User: What surface does this 94-residue minibinder cover on the sporulation protein YqfC from Clostridia bacterium?

Target: MAKKKSRVAQKTRQLQEQVVDLLEMPQDVLLDLPKLTMTGRQKLLLENHRGIIEYGLTRVRVKTTAGQLTILGEELLLKNLKPGEMLVEGKISSVTIED

Starting binder: EDYLLFPLKSPDPETGEPRSIIIDPGENPPKLYIYVYKDGELELIEIEDKEEKLKYLDEILEFLEELMKSKSERLREEGKEMYEKVKKLKEKVQ

Folding the sequences together gives this model.
Amino acid sequence: MAKKKSRVAQKTRQLQEQVVDLLEMPQDVLLDLPKLTMTGRQKLLLENHRGIIEYGLTRVRVKTTAGQLTILGEELLLKNLKPGEMLVEGKISSVTIED
Amino acid sequence: EDYLLFPLKSPDPETGEPRSIIIDPGENPPKLYIYVYKDGELELIEIEDKEEKLKYLDEILEFLEELMKSKSERLREEGKEMYEKVKKLKEKVQ
């Protein structure tokens, strides 16, 4: 008897929220633009991302409406994962955005 | 409580894309999802099978064991704390 997959894939909460409530959101959230806040080279808070493509100790790649965000470094850990939000901690060496 | 995110060693077999496990620790038993970026969209697939959950939790514990062997004190401490947390979550699945 064939083993059945347990769940149909679902779109992320971030995509659902794009359709919904425009009245009380900041303009950058309304445009769904990524917002990056760096504290030195040790912490990067990313808001309004469209999904994590790759996560590892030396590289984090993230999809955004502004393009693919690539964070390179050492000892990188993702923390505080919430819909559309994450914190990257570690030794960040570069942050790039590509189409 | 915040979701937990762990990379998986093996990529998605159909697309070759990297994939990860998301754990919702606020549920009892905890909920686990495979997520992958596929065809321009992020997809979440809930893992409902108990044996499959335990397999991925063991892979996560292996990743954390490697963190605890790091030359970085910060990574060792983070690995140790998260290892104990995931171990408790695994007990809730069993």
């Amino acid at each position: 008897m064939a083993k059945k997959k347990s769940r149909v894939a679902q779109k992320t909460r971030q995509l659902q929220e794009q359709v919904v409530d425009l009245l009380e959101m900041p303009q950058d959230v309304l445009l769904d633009l990524p917002k990056l806040t760096m504290t030195g080279r040790q912490k990067l808070l990313l808001e309004n991302h469209r999904g994590i493509i790759e996560y590892g100790l030396t590289r984090v790649r993230v999809k955004t409406t502004a393009g693919q965000l690539t964070i390179l470094g050492e000892e990188l850990l993702l923390k505080n994962l919430k819909p559309g939000e994450m914190l990257v901690e570690g030794k960040i060496s570069s942050v790039t955005i590509e189409d | 409580e915040d979701y937990l995110l762990f990379p998986l060693k093996s990529p998605d077999p159909e697309t070759g894309e990297p994939r990860s496990i998301i754990i919702d620790p606020g549920e009892n038993p905890p909920k686990l999802y495979i997520y992958v970026y596929k065809d321009g969209e992020l997809e979440l697939i809930e893992i409902e099978d108990k044996e499959e959950k335990l397999k991925y939790l063991d892979e996560i514990l292996e990743f954390l064991e490697e963190l605890m062997k790091s030359k970085s004190e910060r990574l060792r401490e983070e690995g140790k704390e998260m290892y104990e947390k995931v171990k408790k979550l695994k007990e809730k699945v069993q």

Expert: It covers a patch of strands and adjoining loops, where the target's hydrophobic I53, Y55, L57 and L77 lie among the charged E54, K63, E75 and K79. All structures and binding outcomes here are computed, and none is backed by experiment.

User: The first candidate changes two binder strands: S to I at position 20 and Y to W at position 37. S20 has no steady target contact, while Y37 rests on the target's I53 and K63. Predicted gain, loss or no change?

Expert: A predicted gain, and both changes carry forward. The binder shifts, with I20 meeting the target's I52, E54 and Y55, W37 resting on I53, and binder L42 reaching target G51. Added hydrophobic contact probably helps, though neither change can be credited alone.

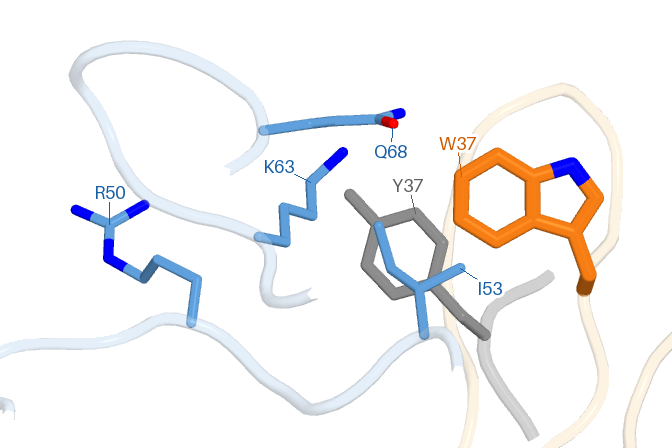
Y to W at position 37, with the old side chain gray, the new one orange, and target R50, I53, K63 and Q68 blue. Here and below, any dashes link polar atoms that lie close in one sampled model; the description keeps to bonds found in a majority of the models.

User: Next come Y to F at position 3 and S to D at position 72, both in loops. Y3 grazes target N80, and S72 hydrogen-bonds to target E75. Compared with the best design so far, has predicted binding improved?

Expert: No, predicted binding has declined sharply, and the binder cannot be placed reliably. Aspartate may repel target E75, but the two changes are not separated.

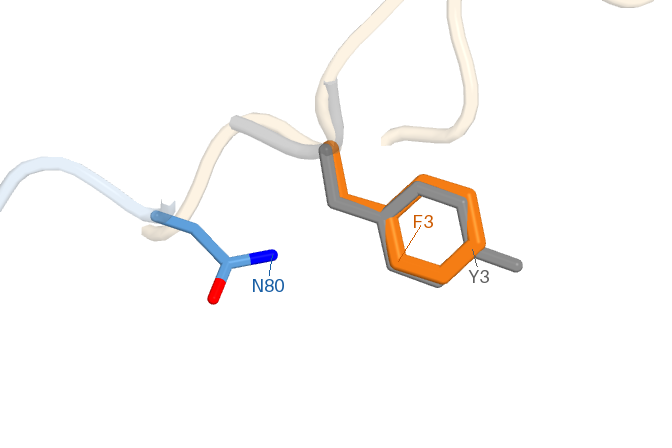
Y to F at position 3, overlaid on the earlier pose, with target N80.

User: Take D to N at position 2 and R to E at position 74. Loop residue D2 brushes target N80 and L81, while R74, in the second helix, hydrogen-bonds to the backbone of target E75. Is binding tightened or loosened?

Expert: Greatly loosened, by the look of the prediction, with no dependable pose. One plausible cause is swapping a hydrogen-bond donor for a negative charge near the target's acidic E75 and E89.

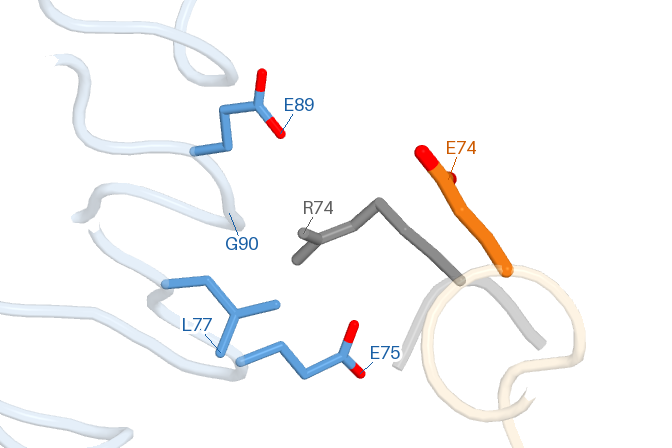
R to E at position 74, overlaid on the earlier pose, with target E75, L77, E89 and G90.

User: What about E to Q at position 1 with L to I at position 5? E1 has no steady contact, and L5, in the first strand, lies against target I52 and N80. Do they improve recognition?

Expert: Yes, predicted recognition improves greatly, and both are kept. Q1 still has no steady partner, while I5 holds target I52 and N80 and adds Y55 and L78. Isoleucine suits strands and seems to fit this hydrophobic patch better, although Q1 may also contribute.

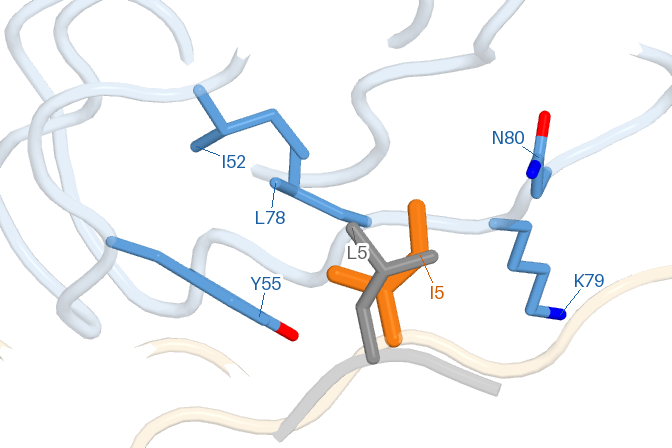
L to I at position 5, with target I52, Y55, L78, K79 and N80.

User: Binder Y3 now rests on target N80, and binder L75, in the second helix, sits against target E75 and L77. With Y to F at position 3 and L to R at position 75, would binding get stronger?

Expert: No, it is predicted to weaken greatly, leaving no trustworthy pose. A long, charged arginine may be a poor substitute for leucine against target L77.

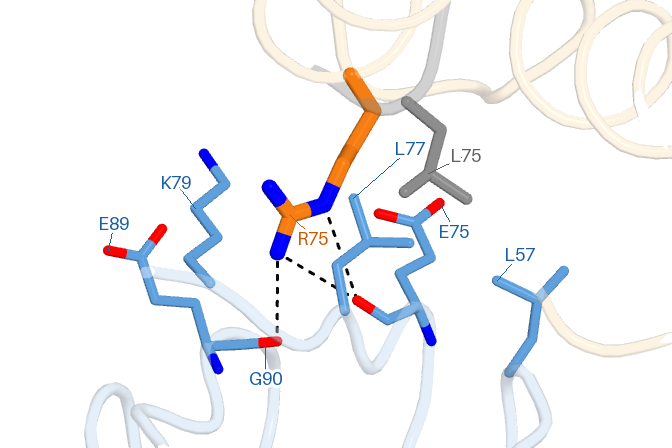
L to R at position 75, with target L57, E75, L77, K79 and E89.

User: The binder's loop residue E17 has no steady contact. Does E to L at position 17 do anything to binding at all?

Expert: Not really, it is predicted to be neutral and is not kept. L17 reaches target E54, and binder Y3 gains a backbone hydrogen bond with target N80. The contacts do not explain why these additions bring no benefit.

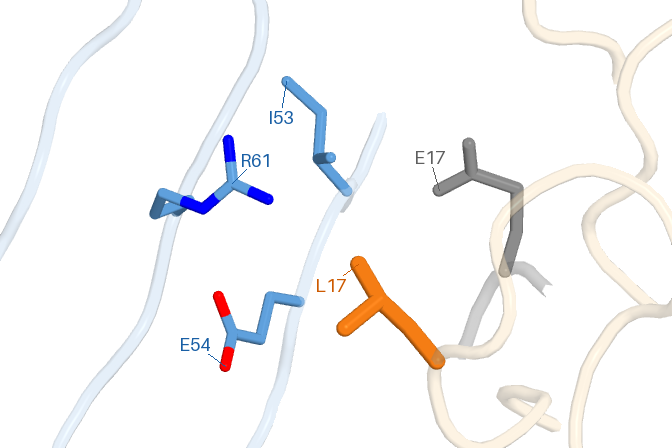
E to L at position 17, with target I53, E54 and R61.

User: Back to Y3, on target N80, and L75, on target E75 and L77. Gain, loss or no change from Y to F at position 3 with L to I at position 75?

Expert: Essentially no predicted change, so neither is kept. F3 touches target N80 and forms a backbone hydrogen bond with it, I75 retains leucine's partners, and binder D2 settles against target L81. Since F3 is tolerated here, the earlier losses involving it more likely come from D72 and R75.

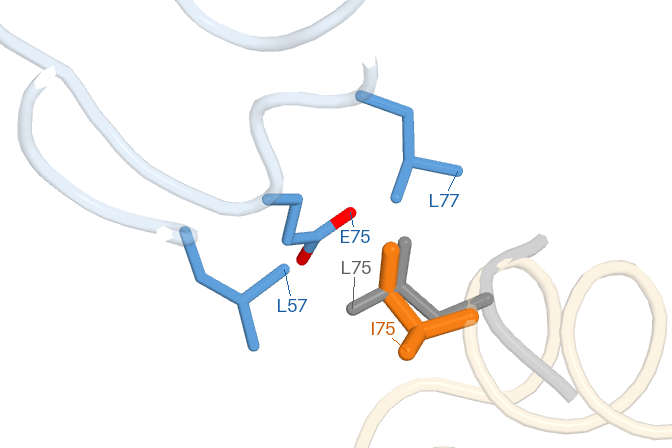
L to I at position 75, with target L57, E75 and L77.

User: L42, in the binder's fourth strand, covers target G51, I52 and I53. Against the best design so far, does L to K at position 42 improve binding?

Expert: No, predicted binding declines. K42 only skims target R50 and G51, and binder E41 loses its salt bridge to target K63. Lysine probably covers this nonpolar stretch poorly, and its charge may be unwelcome near R50 and K63.

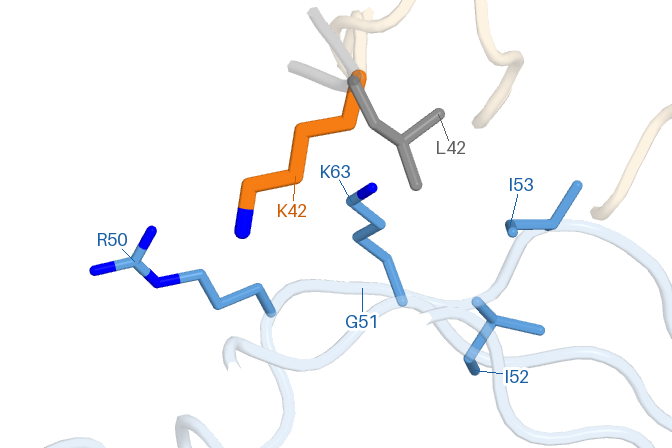
L to K at position 42, with target R50, G51, I52, I53 and K63.

User: Y3 leans on target N80, and L67, in the first helix, on target L57. With Y to L at position 3 and L to V at position 67, is binding tightened or loosened?

Expert: Loosened, going by the prediction. L3 still contacts N80, but V67 hardly reaches L57, which binder F63 now touches. Valine may be too short, though the change at position 3 could share the blame.

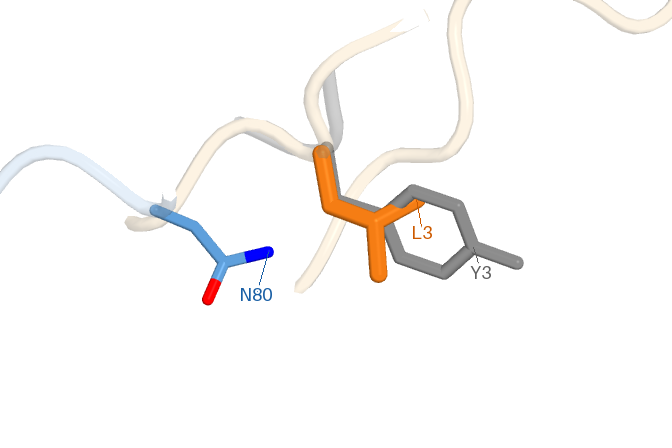
Y to L at position 3, the old binder overlaid on the new pose, with target N80.

User: Consider L to I at position 42 and E to Q at position 78. L42 covers target G51 through I53. Helical E78 touches target L77, forms a salt bridge with K79 and lies near the like-charged E89. Does this pair confer improved recognition?

Expert: No, predicted recognition worsens greatly. The pose shifts, I42 retains only G51, and Q78 keeps L77 but holds K79 by a hydrogen bond. Binder Y35 gains a hydrogen bond to the target's I52 backbone, while I20 loses target E54 and E41 loses target K63. Thinner packing and two lost salt bridges may together explain the drop.

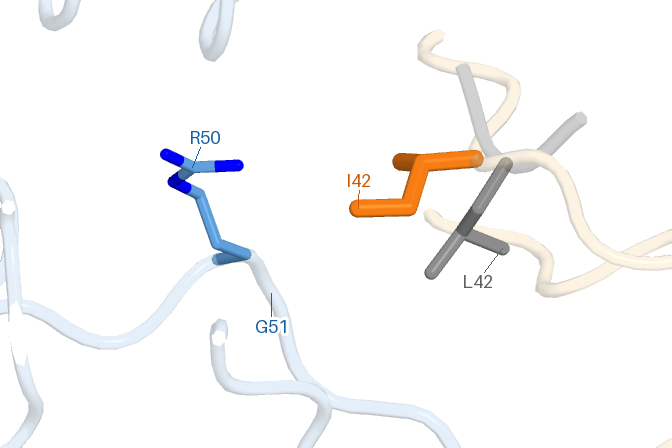
L to I at position 42, the old binder overlaid on the new pose, with target R50 and G51.

User: Loop residue P18 touches target E54, and L75 touches target E75 and L77. If the binder carried P to G at position 18 and L to K at position 75, would binding get stronger?

Expert: No, it is expected to be far weaker, and no reliable pose emerges. Lysine, like arginine, puts charge where an aliphatic side chain seems to fit, and glycine may also slacken the loop.

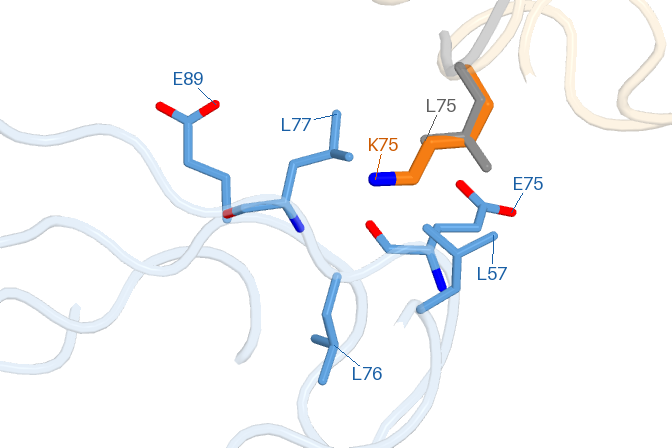
L to K at position 75, overlaid on the earlier pose, with target L57, E75, L76, L77 and E89.

User: I22, in the binder's second strand, has no steady target contact. Does I to V at position 22 do anything at all?

Expert: Yes, it strengthens predicted binding and carries forward. V22 has no steady contact either, so the contacts offer no explanation. An effect on the binder's own packing is possible.

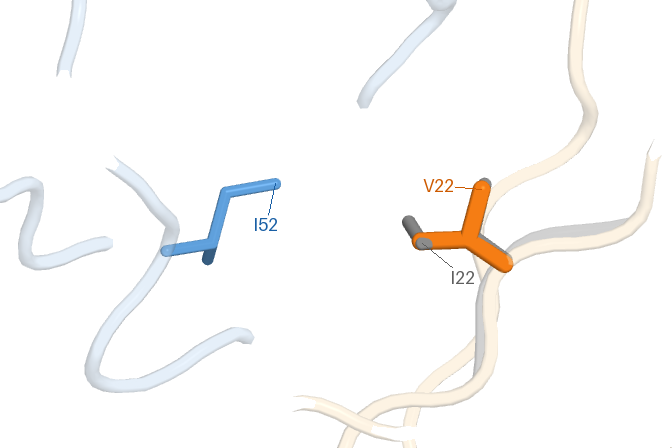
I to V at position 22, with target I52.

User: L42 covers target G51 through I53, while L64, in the first helix, has no steady contact. Gain, loss or no change from L to Q at position 42 with L to A at position 64?

Expert: A large predicted loss. Q42 merely brushes target R50, G51 and I52. Binder I5 and I20 lose target I52, P18 loses target E54, and binder E17 approaches that same acidic residue. Binder Y35 gains a hydrogen bond to the I52 backbone and W37 reaches G51, apparently without compensating. Glutamine probably gives poor hydrophobic cover, and alanine may weaken the binder's core.

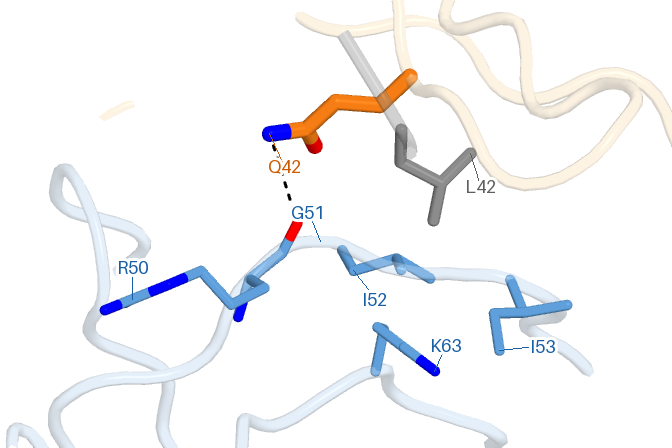
L to Q at position 42, with target R50, G51, I52, I53 and K63.

User: Now pair D to E at position 2 with L to Q at position 42. D2 grazes target N80 and L81, and L42 covers G51 through I53. Has binding improved over the best design so far?

Expert: No, predicted binding has declined. E2 rests against target N80 and K82, but Q42 again makes only glancing contact, with the same gains and losses elsewhere. That repetition suggests glutamine drives the rearrangement.

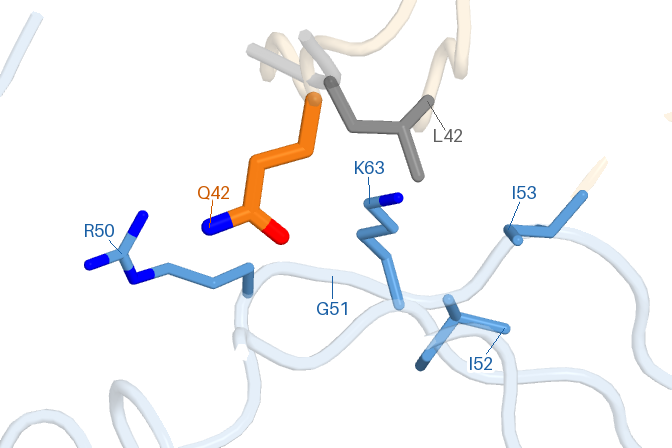
L to Q at position 42, shown with target R50 through I53 and K63.

User: Another candidate combines L to Q at position 42, over that same stretch, with E to N at position 77, a second-helix site without steady contact. Tightened or loosened?

Expert: Loosened, as modelled. The pose shifts, N77 finds no steady partner, and Q42 repeats its light contacts and the surrounding rearrangement. Losing leucine is the likeliest common cause.

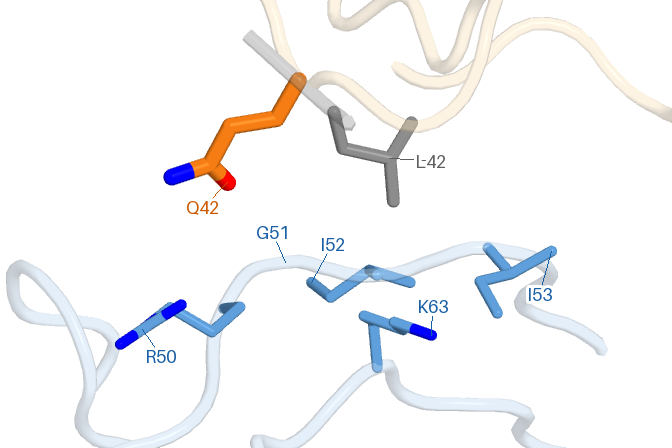
L to Q at position 42, alongside target R50, G51, I52, I53 and K63.

User: P7, in the first strand, lies on target Y55, and L75 on target E75 and L77. Do P to V at position 7 and L to F at position 75 improve recognition?

Expert: No, predicted recognition worsens sharply, and the binder's placement is uncertain. Phenylalanine may be too bulky for a site that accepts leucine and isoleucine, or replacing proline may disturb the contact with Y55.

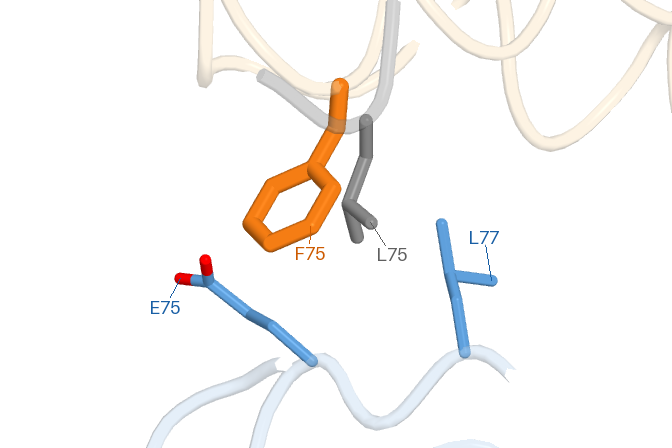
L to F at position 75, overlaid on the earlier pose, with target E75 and L77.

User: Which design comes out best overall?

Expert: The one carrying E to Q at position 1, L to I at position 5, S to I at position 20, I to V at position 22 and Y to W at position 37. It is predicted to bind far better than the start, with a confidently modelled interface.

Final binder: QDYLIFPLKSPDPETGEPRIIVIDPGENPPKLYIYVWKDGELELIEIEDKEEKLKYLDEILEFLEELMKSKSERLREEGKEMYEKVKKLKEKVQ

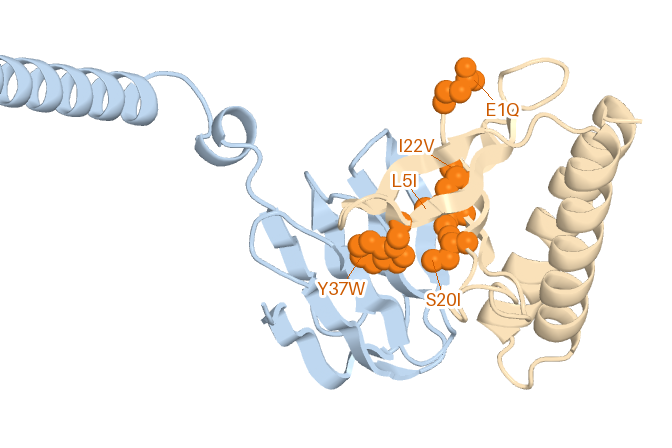
The whole final complex, with the target pale blue, the binder pale orange, and side chains that differ from the start as orange spheres.

User: What does this target want from a binder?

Expert: The predictions favor hydrophobic cover over the target's G51 through Y55. Binder I5 and I20 share I52 and Y55, L42 spans G51 through I53, and P7, P18, Y35 and W37 fill in around them. Leucine is preferred at position 42, where lysine alone lowers predicted binding, as does every pair containing glutamine or isoleucine.

On the helical side, they favor leucine at binder position 67 against target L57, and leucine or isoleucine at position 75 against target L77. Polar contacts complete the interface: binder S72 and R74 hydrogen-bond to target E75, while binder E41 and E78 form salt bridges with target K63 and K79, respectively.

They argue against acidic residues at binder positions 72 and 74, positive or aromatic side chains at 75, and a shorter one at 67, although each of those warnings rests on paired changes.